A phenylalanine in an arginine-bearing loop marked the binding site on the target, a 2'-5' RNA ligase family protein from an Actinomycetota bacterium. All structures and outcomes described here were computed, and none was measured.

Target sequence: MTSTIGVAIAIPRPFADELEGWRERFGDPAAHLIQAHVTLLPPTRVTDVSAVASHLHAVAARHAAFPVLLQGTGTFRPLSPVVYVRVAGGADRIVTLESDVRSGPLQRNLRFEFHPHVTIAHDLPEPTLVVAQRTLADYEAAFTADAITLYEMGSDGVWGPLRDFELSAPA

Starting minibinder: MLTPEKRARMRRQIERLKALGLPDPEDREMLEEYETALNSGNDSEALMQGFLIFYRMNLDIMPPQ

Computed backbone of the complex, before any changes:
């Protein structure tokens, strides 16, 4: 049996509500499929979700909770039609966490360096992407990342959280 | 249902990914599945594979500048 899973840091309220509202206003195709997040593991096919959960538990136990600052916008254009909110603080901790997640049963080869971000618009006409990047250019949010969440894609394409793993290492 | 414009965008995405090169075998397999679905007219499968590729591109792409 094969499941399609992902791993992310969920964006907490009220910032999740704000960012998801903007995604809906821009017409982001995933607006109703997945909540606001920073991706640690992209969609991945696995046959043993229990082994993945054990791996993530061990990873989470090695990392302490840390502050995250979201500030401003960027884009992956022209490589990809994506506009995102930047991770202005805590990015180095997210990079280290991603590298640990991407090990053992979840090892994969990256094409480019990992860059944490929060997608707010993708696969939309160029003028819409320009508006999205400009509209949120002054956006700010600060929160503590204290867990990583394992998600599974349902048959309808909607991502549901399976389990949270607390970042429990001593500070 | 795919419009001709959306189909053309999906084909350009596939060609860009081929040009970049995908070092991970699972990524190459997913790209083949995406292209096969699009070429065979299986629009619902092509849309799903396109979403999966977008999520993977977000993780792997360096920001401009």
């Amino acid at each position: 049996m094969t499941s399609t899973i992902g791993v992310a840091i969920a964006i907490p309220r009220p910032f999740a509500d704000e960012l998801e509202g903007w995604r809906e206003r821009f017409g982001d195709p995933a607006a109703h499929l997945i909540q606001a997040h920073v991706t640690l593991l992209p969609p991945t096919r696995v046959t043993d979700v229990s082994a993945v959960a054990s791996h993530l538990h061990a990873v989470a136990a090695r990392h302490a909770a840390f502050p995250v600052l979201l500030q401003g916008t960027g884009t992956f254009r022209p490589l990809s039609p994506v506009v995102y909110v930047r991770v202005a603080g805590g990015a180095d901790r997210i990079v280290t966490l991603e590298s640990d997640v991407r090990s053992g049963p979840l090892q994969r080869n990256l094409r480019f360096e990992f860059h944490p971000h929060v997608t707010i618009a993708h696969d939309l006409p160029e003028p819409t992407l320009v508006v999205a990047q400009r509209t949120l250019a002054d956006y700010e949010a600060a929160f503590t990342a204290d867990a990583i969440t394992l998600y599974e894609m349902g048959s309808d394409g909607v991502w549901g959280p399976l389990r949270d793993f607390e970042l429990s290492a001593p500070a | 249902m795919l419009t001709p414009e959306k189909r053309a965008r999906m084909r350009r995405q596939i060609e860009r990914l081929k040009a970049l090169g995908l070092p991970d075998p699972e990524d190459r397999e997913m790209l083949e599945e995406y292209e096969t679905a699009l070429n065979s007219g299986n629009d619902s499968e092509a849309l799903m594979q396109g979403f999966l590729i977008f999520y993977r591109m977000n993780l792997d792409i360096m920001p401009p500048q």

The binder's third helix and tail lay against the target's Pro43, Phe76 and Phe112, while its acidic residues met the target's Arg45 and Arg108. Each trial applied swaps to the incumbent, the best design up to then.

Trial 1, L59A/M62Q, altered the binder's third-helix Leu59, which touched target Pro42 and Phe114, and tail Met62, which touched Phe112. The variant showed a predicted gain in affinity and became the incumbent. Ala59 kept only Pro42, while Gln62 hydrogen-bonded to the target's Glu113 backbone, possibly offsetting the lost packing.

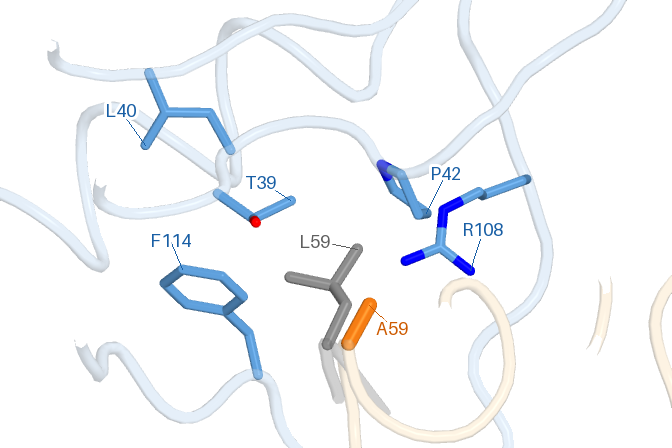
L59A near target Pro42 and Phe114, with the old side chain gray, the new one orange and target residues blue. Here and below, any dashes link polar atoms that lie close in one sampled model; the description keeps to bonds found in a majority of the models.

In trial 2, F51E/P64F replaced third-helix Phe51, against target Leu33, and tail Pro64, against Phe76, Arg77 and Pro78. The binder was predicted to bind like the incumbent, which stayed. Glu51 hydrogen-bonded to target His122 but neared the like-charged Asp123, and Phe64 only grazed Leu79, so gains and losses may have cancelled.

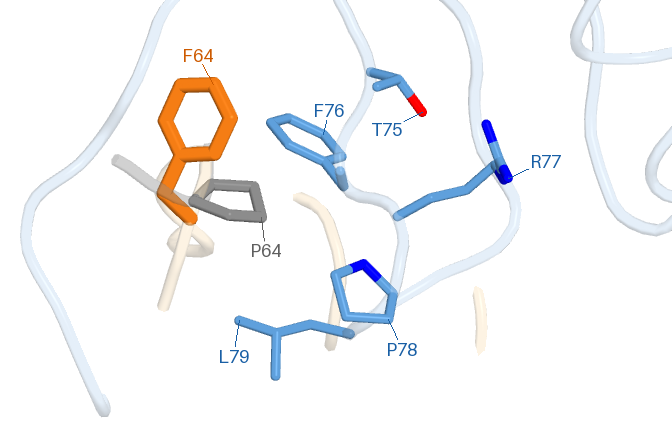
P64F beside target Phe76, Arg77, Pro78 and Leu79.

Trial 3, N58K/D60W, changed third-helix Asn58, hydrogen-bonded to target Ser80, and tail Asp60, which paired with Arg111 and bonded to the Arg111 and Phe112 backbone. Modeling suggested a large loss of affinity, with no reliable pose. Removing an acid and adding a base probably suited this positively charged loop poorly.

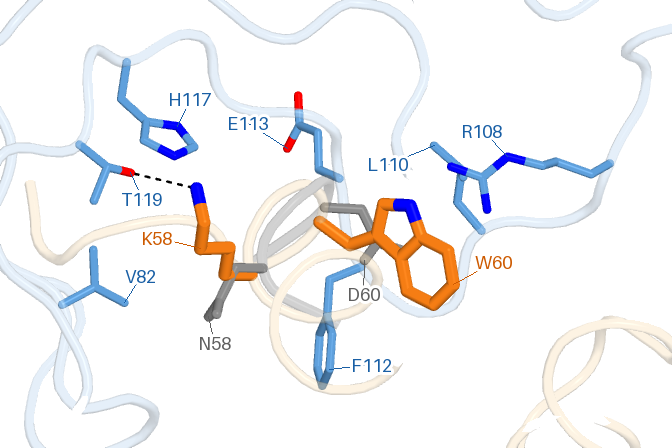
N58K/D60W near target Val82, Arg108 and Phe112.

Trial 4 combined L52N/P64F, at a third-helix leucine packed on target Pro43 and Met153 and at the tail proline beside Phe76. Predicted binding fell sharply, and no credible complex emerged. Since P64F had been tolerated in trial 2, the likelier cause was a polar asparagine on a hydrophobic patch.

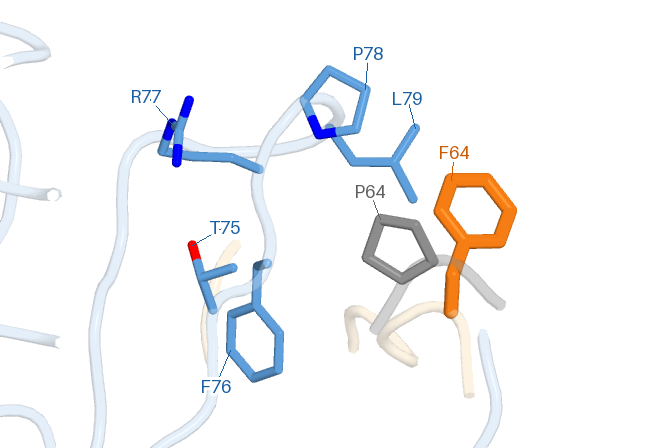
P64F near target Phe76 and Pro78.

In trial 5, F51L/P63Y altered the binder's contact with target Leu33 and a tail proline resting on Phe76 and His115. The result was a computed loss in affinity. Leu51 hardly reached the target, Tyr63 lay on Leu79 instead, and binder Met57 and Asp60 lost interactions with target Arg111, suggesting a displaced tail.

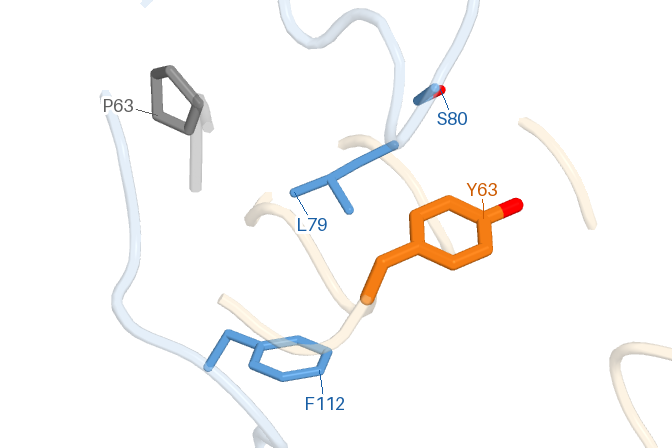
P63Y near target Leu79 and Phe112, with the old binder overlaid on the new pose.

Trial 6, P25E/F54Y/R56Q, changed second-helix Pro25, which brushed target Asn109, and two third-helix residues. Phe54 packed on target Pro81, Val82 and His122, and Arg56 lay on Pro42 and bonded to the Pro43 backbone. The binder was predicted to bind far worse and could not be placed with confidence. Either third-helix swap might have disrupted a close fit.

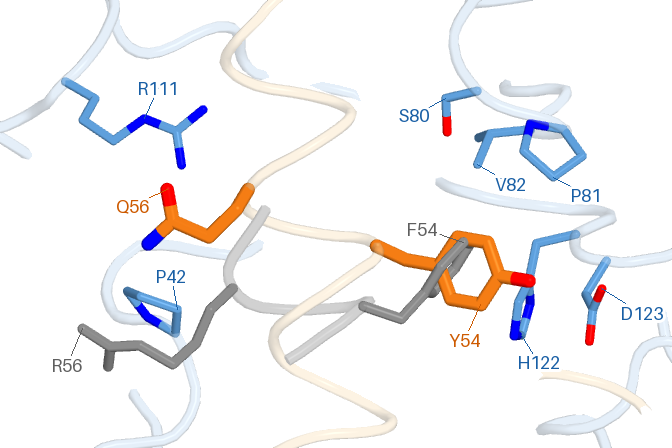
F54Y/R56Q near target Pro42, Val82 and His122.

Trial 7, R56M/I61L/P63I, again replaced binder Arg56, along with tail residues touching target Phe76 and Leu79 (Ile61) or Phe76 and His115 (Pro63). Modeled affinity dropped greatly, leaving no dependable pose. Methionine could not supply arginine's side-chain hydrogen bond, although the tail swaps may also have contributed.

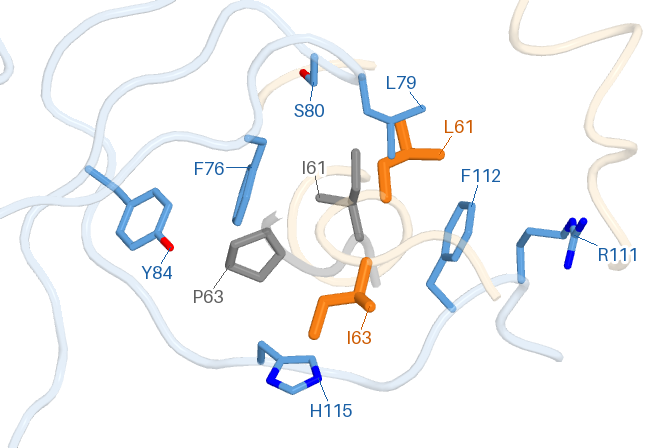
I61L/P63I near target Phe76, Leu79 and His115.

Trial 8, L47M/D60N/P64Y, changed third-helix Leu47, which had no steady contact, Asp60 on the target's Arg111 loop, and Pro64 beside target Phe76. Predicted binding fell. Met47 and Tyr64 made no lasting contact, and Asn60 kept only a backbone bond to target Phe112. The missing charge plausibly loosened the hold on the loop.

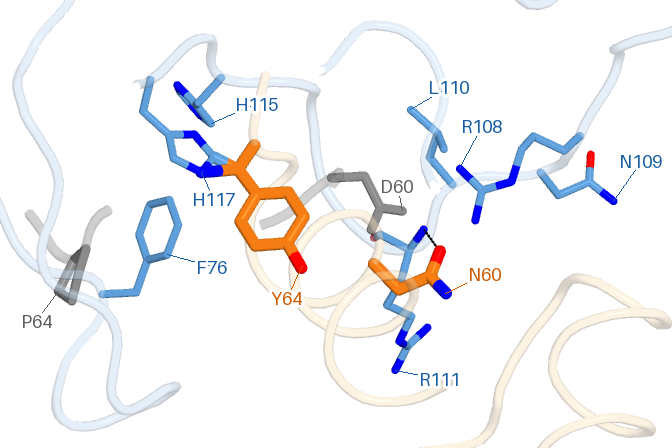
D60N/P64Y near target Phe76, Arg108 and Arg111, with the old binder overlaid on the new pose.

Trial 9 made the single swap E26Q, at a second-helix residue hydrogen-bonded to the target's Arg45 backbone. It produced a predicted gain in affinity and became the incumbent. Gln26 kept that bond and packed on target Thr44 and Arg45, and binder Met30 also reached Arg45. A neutral amide probably sat against this strand at a lower desolvation cost than a carboxylate.

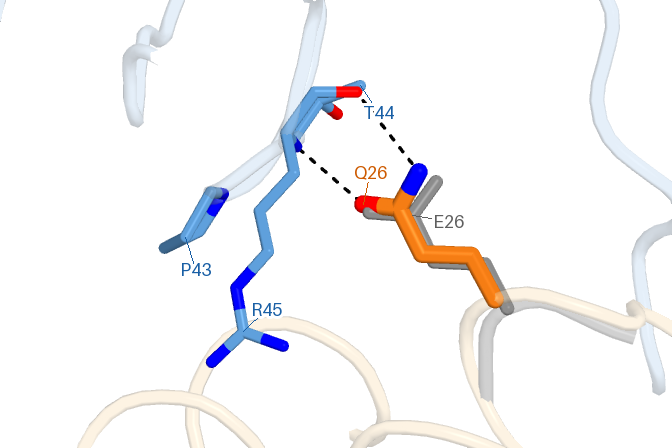
E26Q beside target Pro43, Thr44 and Arg45.

In trial 10, E33W/M48L replaced second-helix Glu33, salt-bridged to target Arg45, and third-helix Met48, which grazed Met153. The binder was expected to bind worse than the incumbent. Both new side chains packed on the same partners, but the salt bridge and binder Gln49's hydrogen bond to Arg45 disappeared. Added bulk apparently did not compensate.

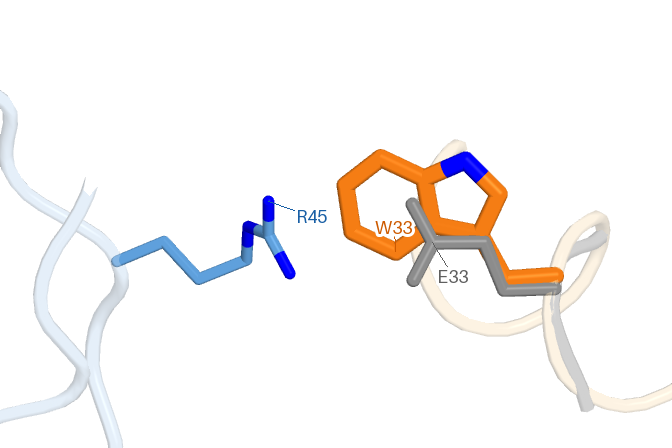
E33W beside target Arg45.

Trial 11, L20E/L52R/N58F, altered first-helix Leu20, just touching target Arg111, Leu52 on Pro43 and Met153, and Asn58 on Phe76 and Ser80. Modeling suggested that the binder lost much affinity. Glu20 paired with target Arg111, but Arg52 left Met153 and approached the like-charged Arg45, while Phe58 could not hydrogen-bond to Ser80. Those two changes probably outweighed the salt bridge.

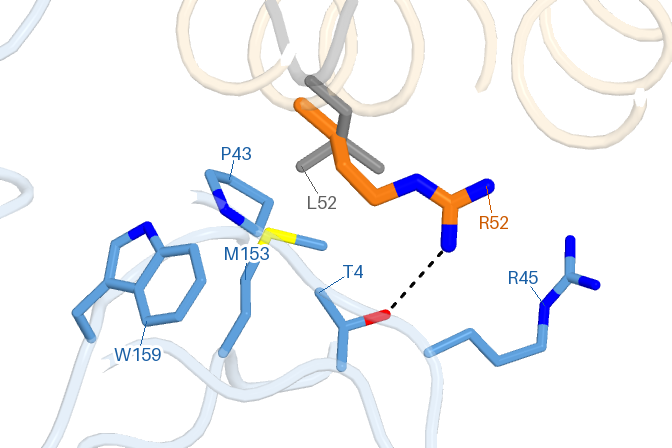
L52R near target Thr4, Pro43, Arg45 and Met153.

Trial 12, F54P/P63L, replaced the binder's ring on target Val82 and His122 and its proline on Phe76 and His115. Predicted binding fell steeply. Pro54 scarcely met His122, and Leu63 had no steady partner. Besides removing aromatic packing, proline probably distorted the third helix.

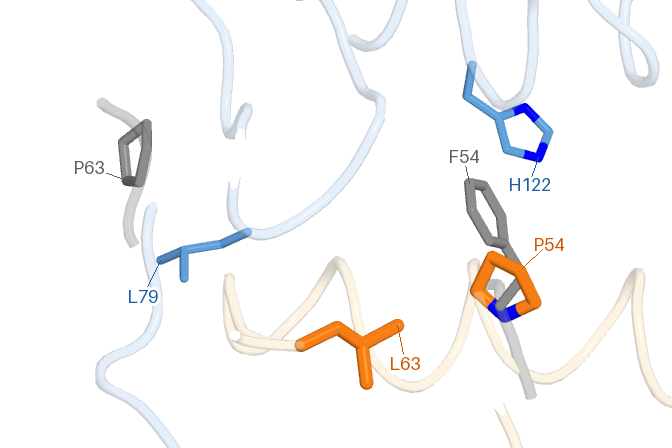
F54P/P63L near target Leu79 and His122, with the old binder overlaid on the new pose.

In trial 13, R9Q/E33A changed first-helix Arg9, by then without steady contact, and Glu33, paired with target Arg45. Computed affinity was essentially unchanged, and the incumbent stayed. Gln9 brushed target Asp123, Ala33 lost contact, and binder Pro63 left Phe76 and His115. The salt bridge thus seemed dispensable, pointing to bulk or M48L in trial 10.

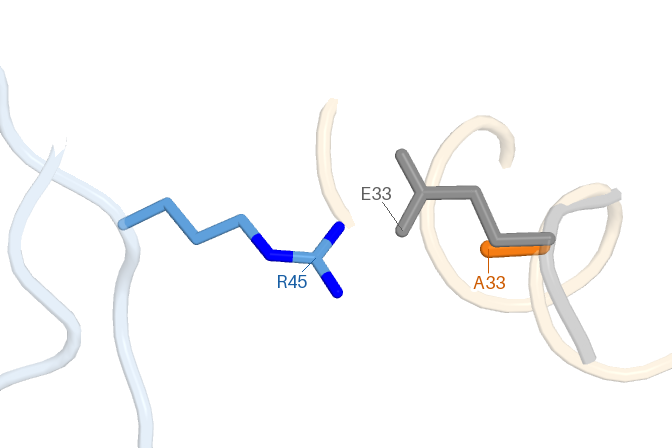
E33A beside target Arg45.

Trial 14, S44E/I61N, altered third-helix Ser44, which had no stable partner, and Ile61 on target Phe76 and Leu79. The binder was predicted to bind worse. Glu44 found no partner either, Asn61 kept only Phe76, and binder Met57 and Asp60 lost interactions with target Arg111. Asparagine may have fitted this nonpolar surface poorly and shifted the tail.

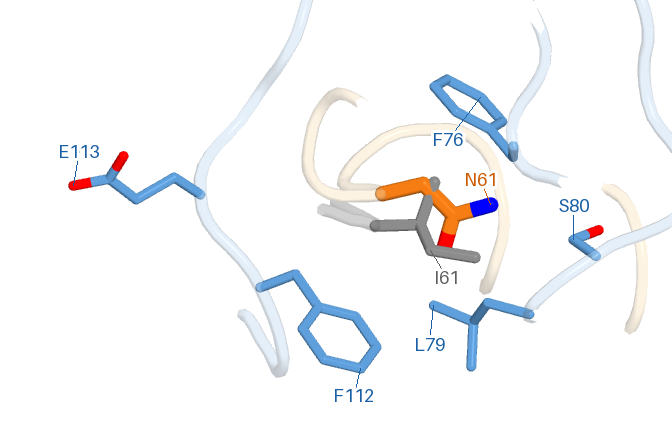
I61N near target Phe76, Leu79 and Phe112.

Trial 15, M30F/I61G, replaced second-helix Met30, lying on target Arg45, and the same tail isoleucine. Modeling suggested that affinity was retained, and the incumbent stood. Phe30 packed on target Pro43 and Arg45, Gly61 made only glancing contacts, and binder Asp60 gained a backbone bond to target His115. Tail flexibility or the new ring may have compensated for the isoleucine.

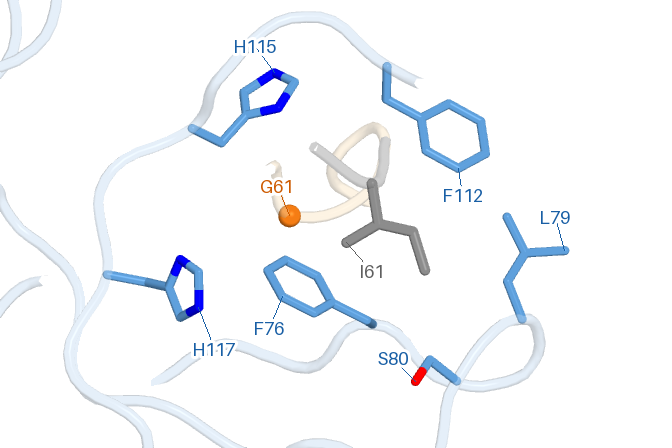
I61G near target Phe76, Phe112 and His115.

Trial 16, L20E/F51E, revisited the binder residues beside target Arg111 and Leu33. Predicted binding rose, giving a new incumbent. Glu20 formed a salt bridge with Arg111 as binder Asp60 paired with Arg108 instead, and Glu51 hydrogen-bonded to target His122. Fuller pairing of the loop's arginines plausibly helped, though neither swap was tested alone.

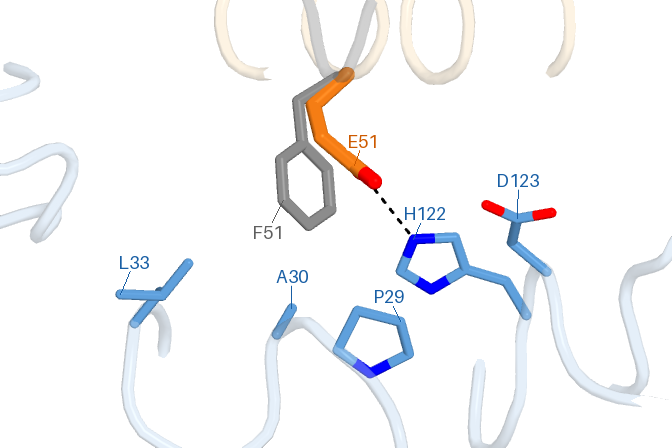
F51E near target Leu33, His122 and Asp123.

In trial 17, L17D/E33F/D60G changed first-helix Leu17, which skimmed target Arg111, Glu33 on Arg45, and Asp60, held by Arg108 and the loop backbone. The variant showed a predicted loss in affinity. Asp17 formed no salt bridge, Phe33 packed on Arg45, and Gly60 kept only a backbone bond to Phe112. Losing the aspartate was again a likely cause.

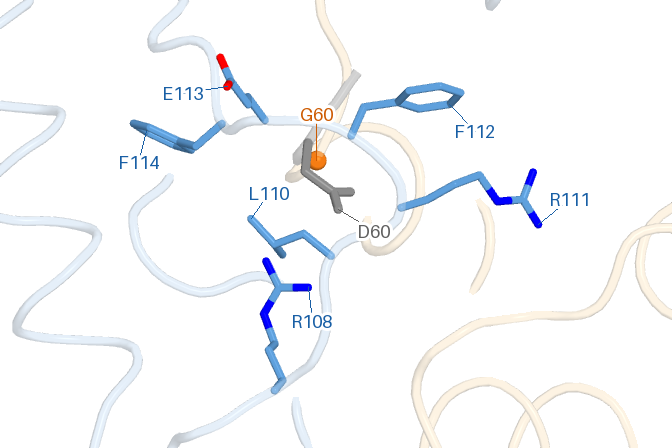
D60G near target Arg108, Arg111 and Phe112.

Trial 18, M30F/L52I/Y55E, altered Met30 on target Arg45, Leu52 on Pro43 and Met153, and third-helix Tyr55 on Pro43 and His122. The binder was predicted to bind better and replaced the incumbent. Phe30 and Ile52 kept the same partners, while Glu55 retained only Pro43. These contacts did not explain the gain.

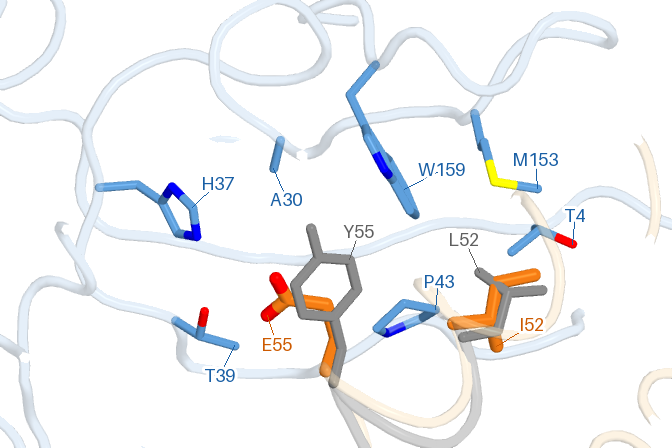
L52I/Y55E near target Thr39, Pro43 and Met153.

That design was the best overall. It carried L20E/E26Q/M30F/F51E/L52I/Y55E/L59A/M62Q, had a confidently modeled interface and was predicted to bind far better than the start.

Final sequence: MLTPEKRARMRRQIERLKAEGLPDPQDREFLEEYETALNSGNDSEALMQGEIIFERMNADIQPPQ

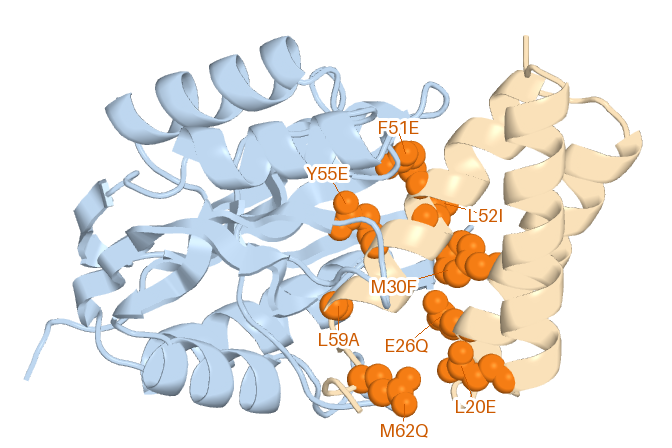
The final complex, with the target pale blue, the binder pale orange and side chains that differ from the start as orange spheres.

The predictions favored acids at binder positions 20 and 60 facing the target's Arg111 and Arg108, and a neutral amide at 26 against its Arg45 backbone. Along the third helix, they favored leucine or isoleucine at 52 on target Pro43 and Met153, Phe54 on Val82 and His122, Arg56 at Pro42 and Pro43, and Asn58 bonded to Ser80. The best design also placed glutamates at 51 and 55, phenylalanine at 30 and a small residue at 59.

Predicted losses accompanied polar or charged residues at 52, aromatics at 33, and every tested replacement of binder Phe54, Arg56, Asn58, Asp60 or Pro63. Because those swaps came in combinations, individual blame remained uncertain. Several weaker variants also lost the bond from binder Met57 to target Arg111, so the predictions favored preserving the fit along that loop over adding bulk.